The surface this antibody Fv covered on the Enterococcus phage tail assembly chaperone G was mostly helical, with aromatic and aliphatic side chains bordered by glutamates and glutamines. All structures and binding outcomes here came from a predictive model, not from measurement.

Target: MIELQLKLDGKKKIFKANKVNPKTMRNLIVFYEKFEKEEYSELEALDAMIMIAVDIFKNPLLDFDAILEGFDSFEEMMQALEQVMVQIQEIESDGKKSKTGKK

Starting Fv: VH: EVQLQQPGPVLVKPGASVRMSCKASGYTFTSYYMNWVKQSHGKSLEWIGIILPNNGKTKYNQKFKGKATLTVDTSSSTAYMELNSLTSEDSAVYYCTRPPLLGIFKGSRDYWGQGTSVTVSS VL: DVVLTQTPLSLPVNIGDQASISCKSTKSLVNFYGLLLLDWYLQKPGQSPQLLIYLSKKRASGVPDRFSGSGSGTDFTLKISRVEAEDLGVYYCFQSLDDRTFGSGTKLEIK

Structure prediction before any mutation:
């Protein structure tokens, strides 16, 4: 389960996703390739991570601006976005180990 | 400041159970995985299992399935581990730890409790 | 399943020496996205372990640049360019690709 919590209209909202679609997988591969090559500025990496989150949850309430506005600090936003990336890695690991079909 | 507070040493009898706590502070508890790690005296570290507090889902090292049970109480930001059917082989220090992030914007950092020493007396 | 073998098990050094610690995995630690899921931890005497290196080569927050990690697939190395007294303790490699396992440990100690 991939999860992102933020404030929307002053209220806590939780967005959930069970799997990573092919578009998002492609964007992740591109992201990590550029990250390993140090081809991102910090702002470019932030924007890419926001778009990955938007693509994963596919919710009309969760857009680019909702993520930028949904946290009390820049540090909290960054930590939340990085945790989404870590949760994606956990689903990939579980899928390889489990034959239960975690989708 | 992120902190993981664990209780001090405990002494337990063989065959009993023990439940130890890990109280988290300084971050959003439900957004991060919590690991548990065993360190036997003079031995390497062993990963016990992991829990995501927002939904309580767990994954265990096969060696610890049936031995350890991980739970959380999100209202108190506290993770718990229960060890059952204790033997002398369970005597160890048990850590809770919050795993590292990717460190894309600044270096990633993990956080560890100070550990709870469990002694199973014979 | 994945076994991490560290060498040496004990590494006596003088302050100012270079130190090198090896970790070998029975299985490649490259994930689908090309990340090397091998970390290094240091446990100083009387302390909890702490992260030094993640993703094979990235330094954790606050870790001095005298620590460097490298590796490929199954073979990984941690180097300390100039050992300081605060570097003493036990070093563990750790993989998170397939379950989670620690290496056997390498004790860095003064001659």
């Amino acid at each position: 389960m991939i999860e992102l919590q933020l404030k929307l209209d002053g209220k806590k909202k939780i967005f959930k996703a069970n799997k990573v679609n092919p578009k998002t997988m492609r964007n992740l591969i591109v992201f990590y390739e550029k990250f390993e090559k140090e081809e991102y500025s910090e702002l470019e990496a932030l924007d890419a991570m926001i778009m990955i989150a938007v693509d994963i949850f596919k919710n009309p309430l969760l857009d680019f601006d909702a993520i930028l506005e949904g946290f009390d600090s820049f540090e909290e936003m960054m930590q939340a976005l990085e945790q989404v990336m870590v949760q994606i890695q956990e689903i990939e690991s579980d899928g390889k180990k489990s034959k239960t079909g975690k989708k | 400041e992120v902190q993981l507070q664990q209780p001090g040493p405990v002494l337990v009898k063989p065959g009993a159970s023990v439940r130890m706590s890990c109280k988290a502070s300084g971050y959003t508890f439900t957004s991060y995985y919590m690991n548990w790690v065993k360190q036997s005296h003079g031995k390497s570290l062993e990963w016990i299992g992991i829990i995501l507090p927002n939904n309580g889902k767990t994954k265990y090292n096969q060696k610890f399935k049936g031995k350890a049970t991980l739970t959380v109480d999100t209202s108190s930001s506290t993770a718990y581990m229960e060890l059952n059917s204790l033997t002398s082989e369970d005597s160890a220090v048990y850590y809770c730890t919050r795993p590292p992030l990717l460190g894309i914007f600044k270096g990633s950092r993990d956080y560890w409790g100070q550990g709870t020493s469990v002694t199973v007396s014979s | 399943d994945v076994v991490l073998t560290q060498t040496p098990l004990s590494l006596p050094v003088n302050i100012g020496d270079q130190a090198s610690i090896s970790c070998k995995s029975t299985k490649s630690l490259v994930n689908f996205y090309g990340l090397l899921l091998l970390d290094w931890y240091l446990q100083k005497p009387g302390q909890s372990p702490q992260l030094l290196i993640y993703l094979s080569k990235k330094r954790a927050s606050g870790v001095p640049d005298r620590f460097s990690g490298s590796g490929s697939g199954t073979d990984f190395t941690l180097k300390i360019s100039r050992v300081e007294a605060e570097d003493l303790g036990v070093y563990y490699c750790f993989q998170s690709l397939d379950d989670r396992t620690f290496g056997s440990g390498t004790k860095l100690e003064i001659k």

Numbering runs sequentially along each chain. Binder residues are marked VH or VL, and unmarked residues are the target's. In the starting model, CDR-H3 lay against Phe31, Phe35, Met49 and Glu82, with CDR-L1 beside it over Met25 to Tyr32. Each mutant was built on the best design so far, the baseline, and compared with it.

The first mutant was VH G103Y + VL D98P. VH Gly103, in CDR-H3, hydrogen-bonded to Glu82 through its backbone, while VL Asp98 had no stable contact. The pair was predicted to weaken binding severely, and the Fv could not be placed reliably. Tyrosine may have crowded the loop, though proline could also have distorted CDR-L3.

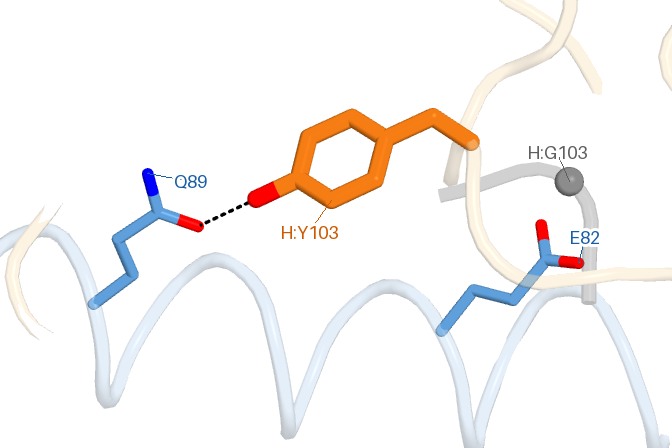
VH G103Y near Glu82 and Gln89, with the old side chain gray, the new one orange and target residues blue. Dashes in these pictures mark polar contacts in a single prediction; the text goes by what most predictions agree on, which may be fewer bonds.

In VH M34I + VL F32Q, VH Met34 had no lasting contact, and VL Phe32 in CDR-L1 rested on Met25 and Ile29. Following these edits, predicted binding was enhanced, and this became the baseline. VL Gln32 kept Met25 and hydrogen-bonded to Glu92, so an amide plausibly suited this partly polar spot. VH Ile34 made no stable contact but may have helped indirectly.

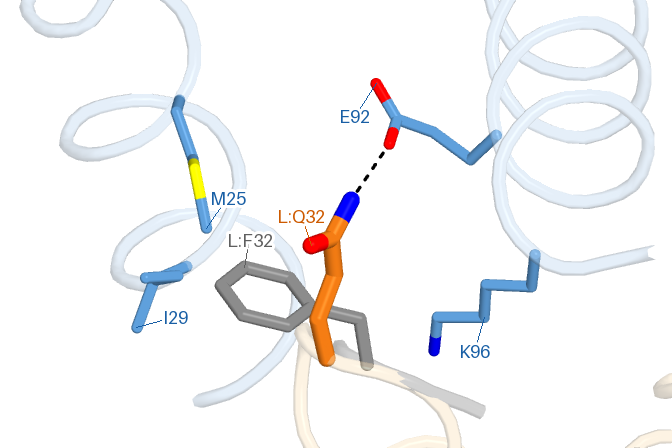
VL F32Q with Met25, Ile29, Glu92 and Lys96.

VH K57R + VL R100K exchanged basic residues. VH Lys57 grazed Met1 and Asp94, and VL Arg100 formed a salt bridge with Glu90. The predicted call was reduced binding. VH Arg57 settled against Met1, but VL Lys100 scarcely reached Glu90. The lost bridge was the likelier cost, since lysine lacks arginine's reach and broad hydrogen-bonding head.

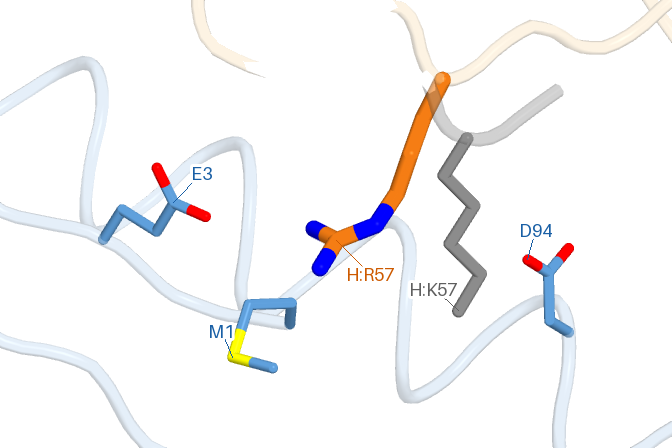
VH K57R with Met1, Glu3 and Asp94.

Next came VH Y32H + VH P99T. VH Tyr32 lay against Gln79, and VH Pro99, at the base of CDR-H3, held no target contact. The mutant fell far below the baseline in prediction and had no trustworthy pose. The smaller ring may have packed poorly, or losing proline may have loosened the loop.

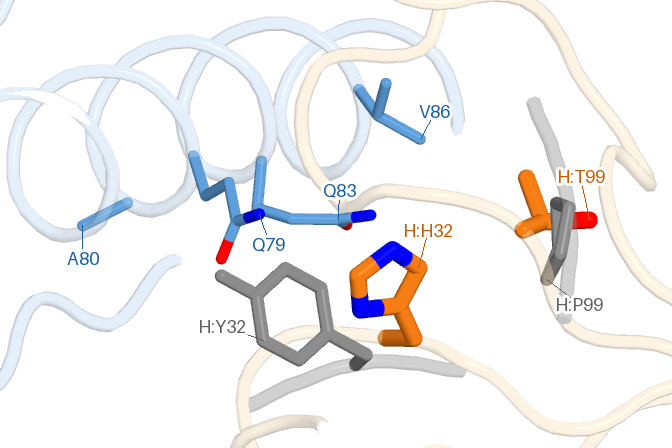
VH Y32H + VH P99T laid onto the baseline pose, with Gln79, Ala80, Gln83 and Val86.

VH N55I + VL L35T replaced an asparagine that brushed Met1 and Glu3 and a CDR-L1 leucine that sat on Tyr32 and Glu36. The pair was expected to weaken binding greatly, and no convincing complex emerged. Threonine may have been too short to cover Tyr32, and isoleucine offered Glu3 no polar partner.

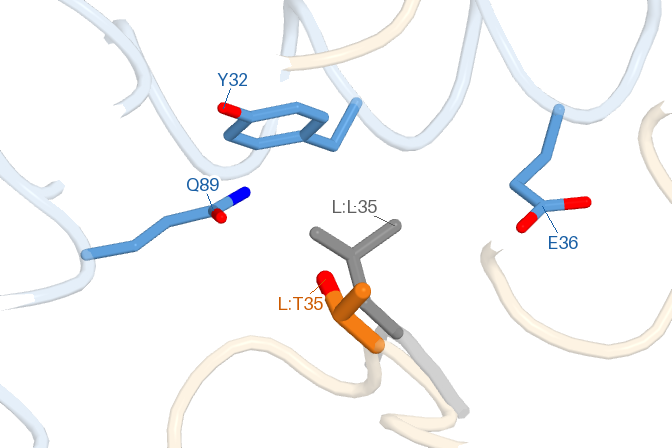
VL L35T laid onto the baseline pose, with Tyr32, Glu36 and Gln89.

VH F105V + VL L35F changed that leucine again, along with the CDR-H3 ring that contacted Glu42, Leu46, Phe74 and Met78. Following these edits, modelled binding was sharply reduced, with the placement uncertain. Valine probably could not fill the ring's space. VL Leu35 might also need a close fit, though neither its smaller nor its larger replacement was tested alone.

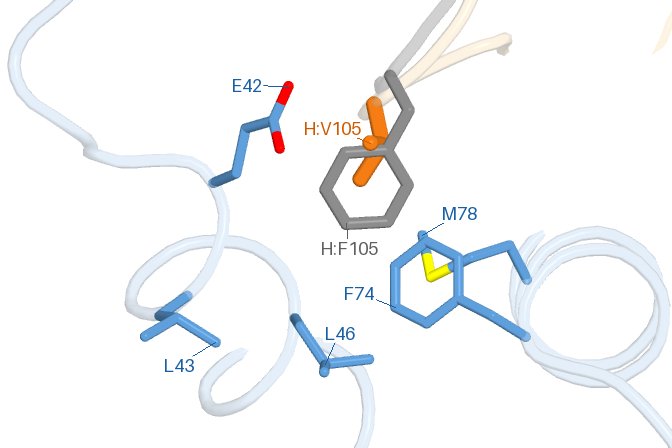
VH F105V with Glu42, Leu43, Leu46, Phe74 and Met78.

In VH S31Y + VH I104V, VH Ser31 of CDR-H1 only skimmed Gln83, whereas VH Ile104 packed against Phe31, Phe35 and Met49 and bonded to Glu82 through its backbone. The prediction was enhanced binding, and both edits were carried forward. VH Tyr31 spread over Glu76, Gln79 and Ala80, and its backbone and that of VH Thr30 bonded to Gln83. VH Val104 lost Phe31, so the tyrosine's added coverage seemed the likelier benefit.

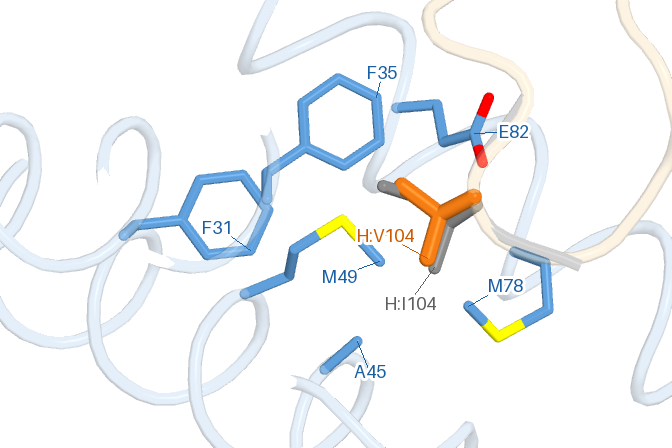
VH I104V with Phe31, Phe35, Met49 and Glu82.

VH V104I + VH S108D restored isoleucine where valine had touched Phe35, Met49 and Glu82, and changed a CDR-H3 serine without stable contacts. The mutant outperformed the baseline in the model and replaced it. VH Ile104 regained Phe31, suggesting that the extra carbon filled useful hydrophobic space. VH Asp108 found no steady partner, leaving its share unknown.

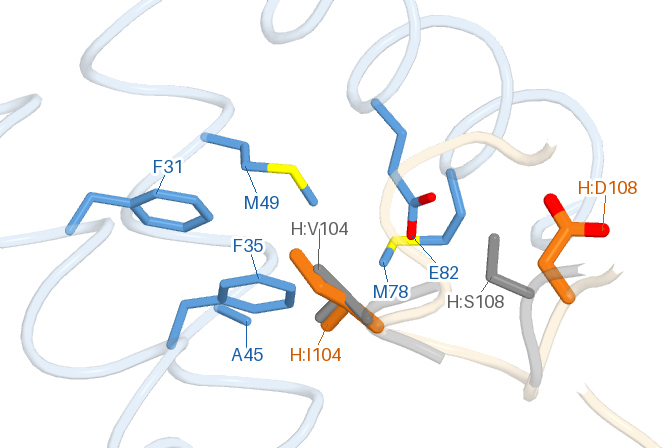
VH V104I + VH S108D with Phe31, Phe35, Ala45, Met49, Met78 and Glu82.

VH L101S + VL K58R altered a leucine lying along Gln79, Glu82 and Gln83 and a lysine resting on Phe35. The pair was predicted to weaken binding markedly. VH Ser101 hydrogen-bonded to Glu82 and VL Arg58 to the Phe35 backbone, but the packing on both glutamines disappeared, as did the VH Leu102 backbone bond to Glu82. New hydrogen bonds apparently did not repay those losses.

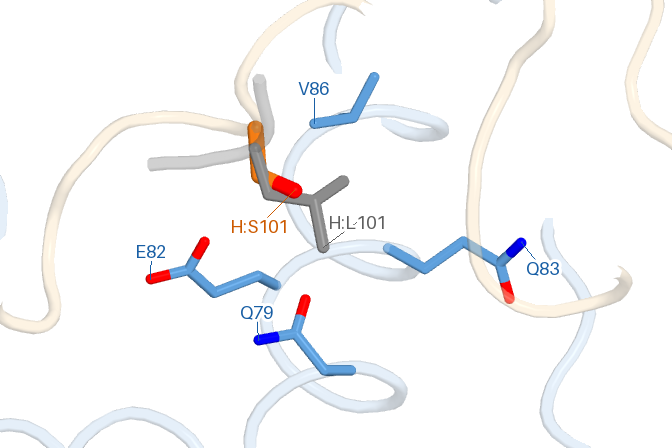
VH L101S with Gln79, Glu82, Gln83 and Val86.

In VH L102F + VL Y33R, VH Leu102 had nestled among Tyr32, Phe35, Glu82 and Met85, and VL Tyr33 had covered Leu28, Ile29, Tyr32 and Glu92. Following these edits, computed binding was greatly reduced, and no dependable pose remained. Phenylalanine may have overfilled its site, while arginine brought charge to a largely nonpolar patch.

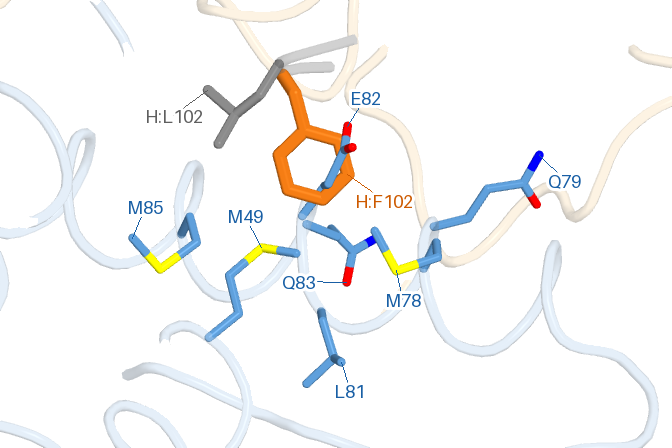
VH L102F laid onto the baseline pose, with Met49, Met78, Glu82 and Met85.

VH T30H + VL L37N changed a threonine whose backbone bonded to Gln83 and a leucine at the fringe of Gln89. The predicted call was essentially no change, so the baseline stayed. VH His30 kept the bond and VL Asn37 remained marginal, as might be expected where neither side chain did much at the interface.

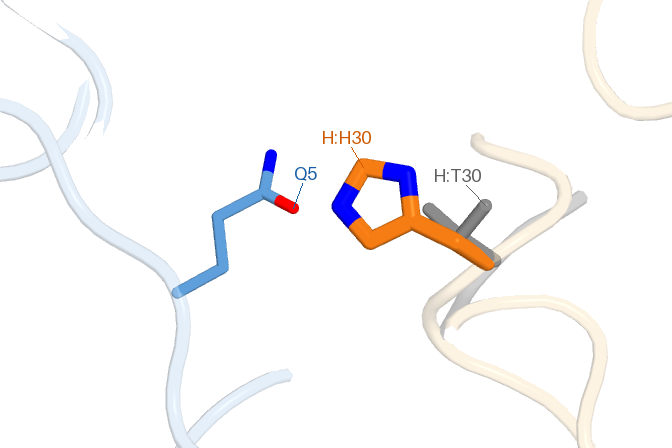
VH T30H near Gln5.

VH L52Y + VL L97R replaced a CDR-H2 leucine on Gln87 and a CDR-L3 leucine whose backbone bonded to Ser93. The mutant underperformed the baseline in prediction. VH Tyr52 reached Gln83 as well, but the CDR-H1 backbone bonds to Gln83 were lost, and VL Arg97 lay close to Lys96. Either crowding at Gln83 or repulsion between positive charges could have been responsible.

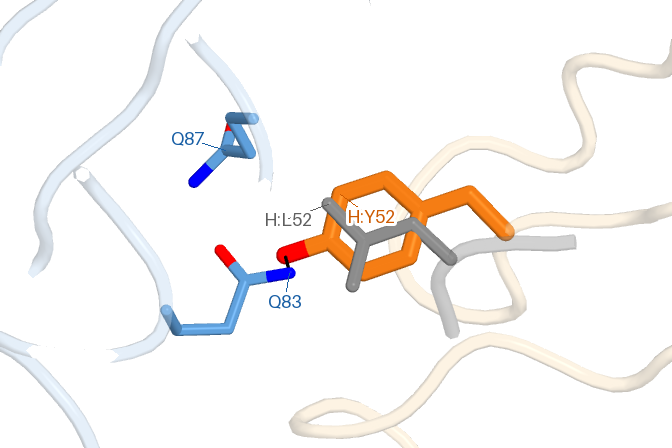
VH L52Y with Gln83 and Gln87.

In VH Y33Q + VL N31D, VH Tyr33 had leaned on Val86 and Glu90, and VL Asn31 had grazed Gln89. The pair was expected to weaken binding. VH Gln33 hardly touched either partner, the CDR-H1 backbone bonds to Gln83 were lost, and VL Asp31 stayed peripheral. The ring had probably helped seat CDR-H1.

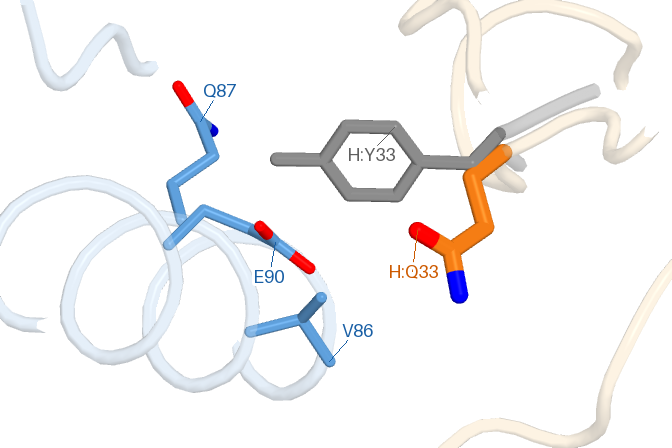
VH Y33Q with Val86, Gln87 and Glu90.

VH G103A + VL Q32L returned to the glycine bonded to Glu82 and the glutamine that touched Met25 and bonded to Glu92. Following these edits, predicted binding was much reduced. VH Ala103 kept its backbone bond, but VL Leu32, though against Met25, Gln89 and Glu92, could not replace the amide's bond. The pose shifted and CDR-H1 lost contacts with Gln79 and Gln83. Even a methyl may have been too much at VH 103, but the two edits could not be separated.

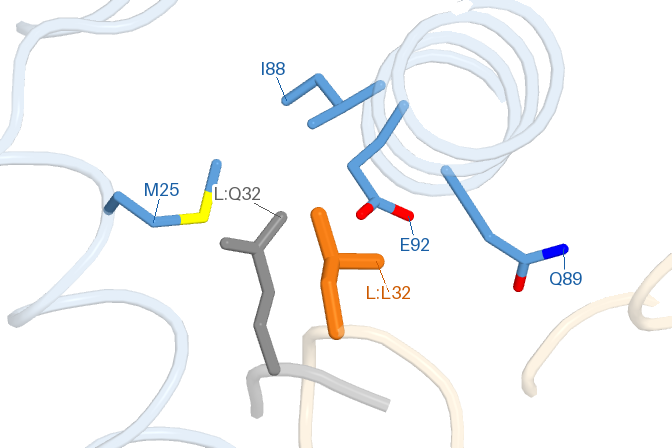
VL Q32L with Met25, Ile88, Gln89 and Glu92.

In VH N55D + VL D99N, VH Asn55 by now hydrogen-bonded to Glu3, and VL Asp99 just brushed Lys97. The model's call was about the same binding, and the baseline stood. VH Asp55 put a negative charge beside Glu3, and VL Asn99 had no stable contact. The tolerated repulsion suggested that this edge mattered little, or that new VH Ile104 contacts with Ala45 and Met78 compensated.

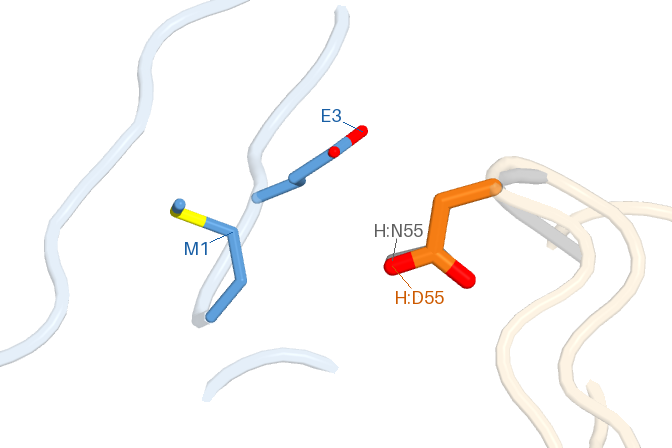
VH N55D with Met1 and Glu3.

VL L55Y + VL D99Q changed a CDR-L2 leucine resting on Phe35 and the same aspartate near Lys97. The mutant was predicted to outperform the baseline and was kept. VL Tyr55 retained Phe35 and also packed against and hydrogen-bonded to Gln89, while VL Gln99 remained marginal. The tyrosine was the likelier contributor, offering a ring for the aromatic partner and a hydroxyl for the amide.

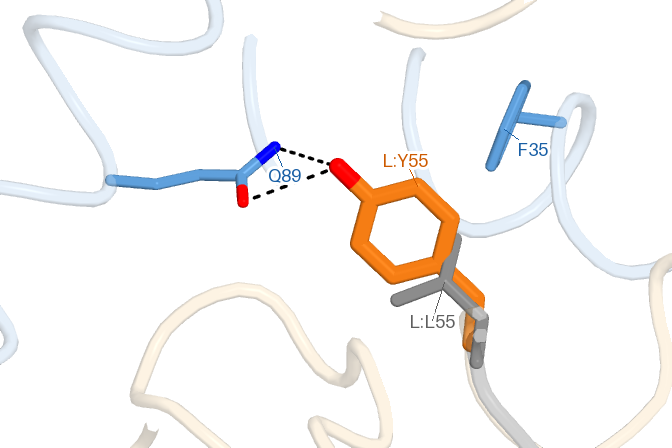
VL L55Y with Phe35 and Gln89.

That mutant was the best overall, with a confidently modelled interface and predicted binding far better than the start. It carried VH S31Y + VH M34I + VH S108D and VL F32Q + VL L55Y + VL D99Q.

Final Fv: VH: EVQLQQPGPVLVKPGASVRMSCKASGYTFTYYYINWVKQSHGKSLEWIGIILPNNGKTKYNQKFKGKATLTVDTSSSTAYMELNSLTSEDSAVYYCTRPPLLGIFKGDRDYWGQGTSVTVSS VL: DVVLTQTPLSLPVNIGDQASISCKSTKSLVNQYGLLLLDWYLQKPGQSPQLLIYYSKKRASGVPDRFSGSGSGTDFTLKISRVEAEDLGVYYCFQSLDQRTFGSGTKLEIK

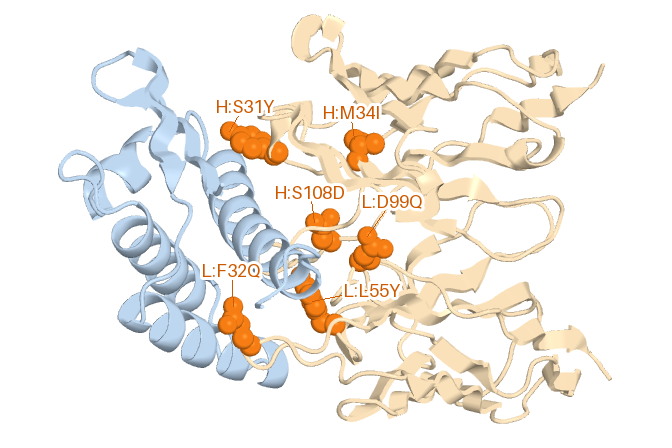
The final complex, with the target pale blue, the binder pale orange and side chains that differ from the start as orange spheres.

With every edit made in a pair, the lessons for single positions remained inferences. At the center, the predictions favored a hydrophobic CDR-H3 of VH Leu101, Leu102, Gly103, Ile104 and Phe105, its side chains covering the surface around Phe31, Phe35, Met78 and Met85 and its backbone bonding to Glu82. Beside it, they favored VL Tyr33 and VL Leu35 over Tyr32.

Around that center, they favored side chains suited to mixed polar and nonpolar surface: tyrosines at VH 31 near Gln79, VH 33 on Val86 and VL 55 between Phe35 and Gln89, glutamine at VL 32 for Glu92, and arginine at VL 100 for Glu90. VH 30, VL 37 and VL 99 looked more tolerant. The predictions argued against enlarging VH Gly103, shrinking the CDR-H3 hydrophobes, trading broad packing for small polar groups, disturbing the backbone bonds to Gln83, or placing positive charge beside Lys96.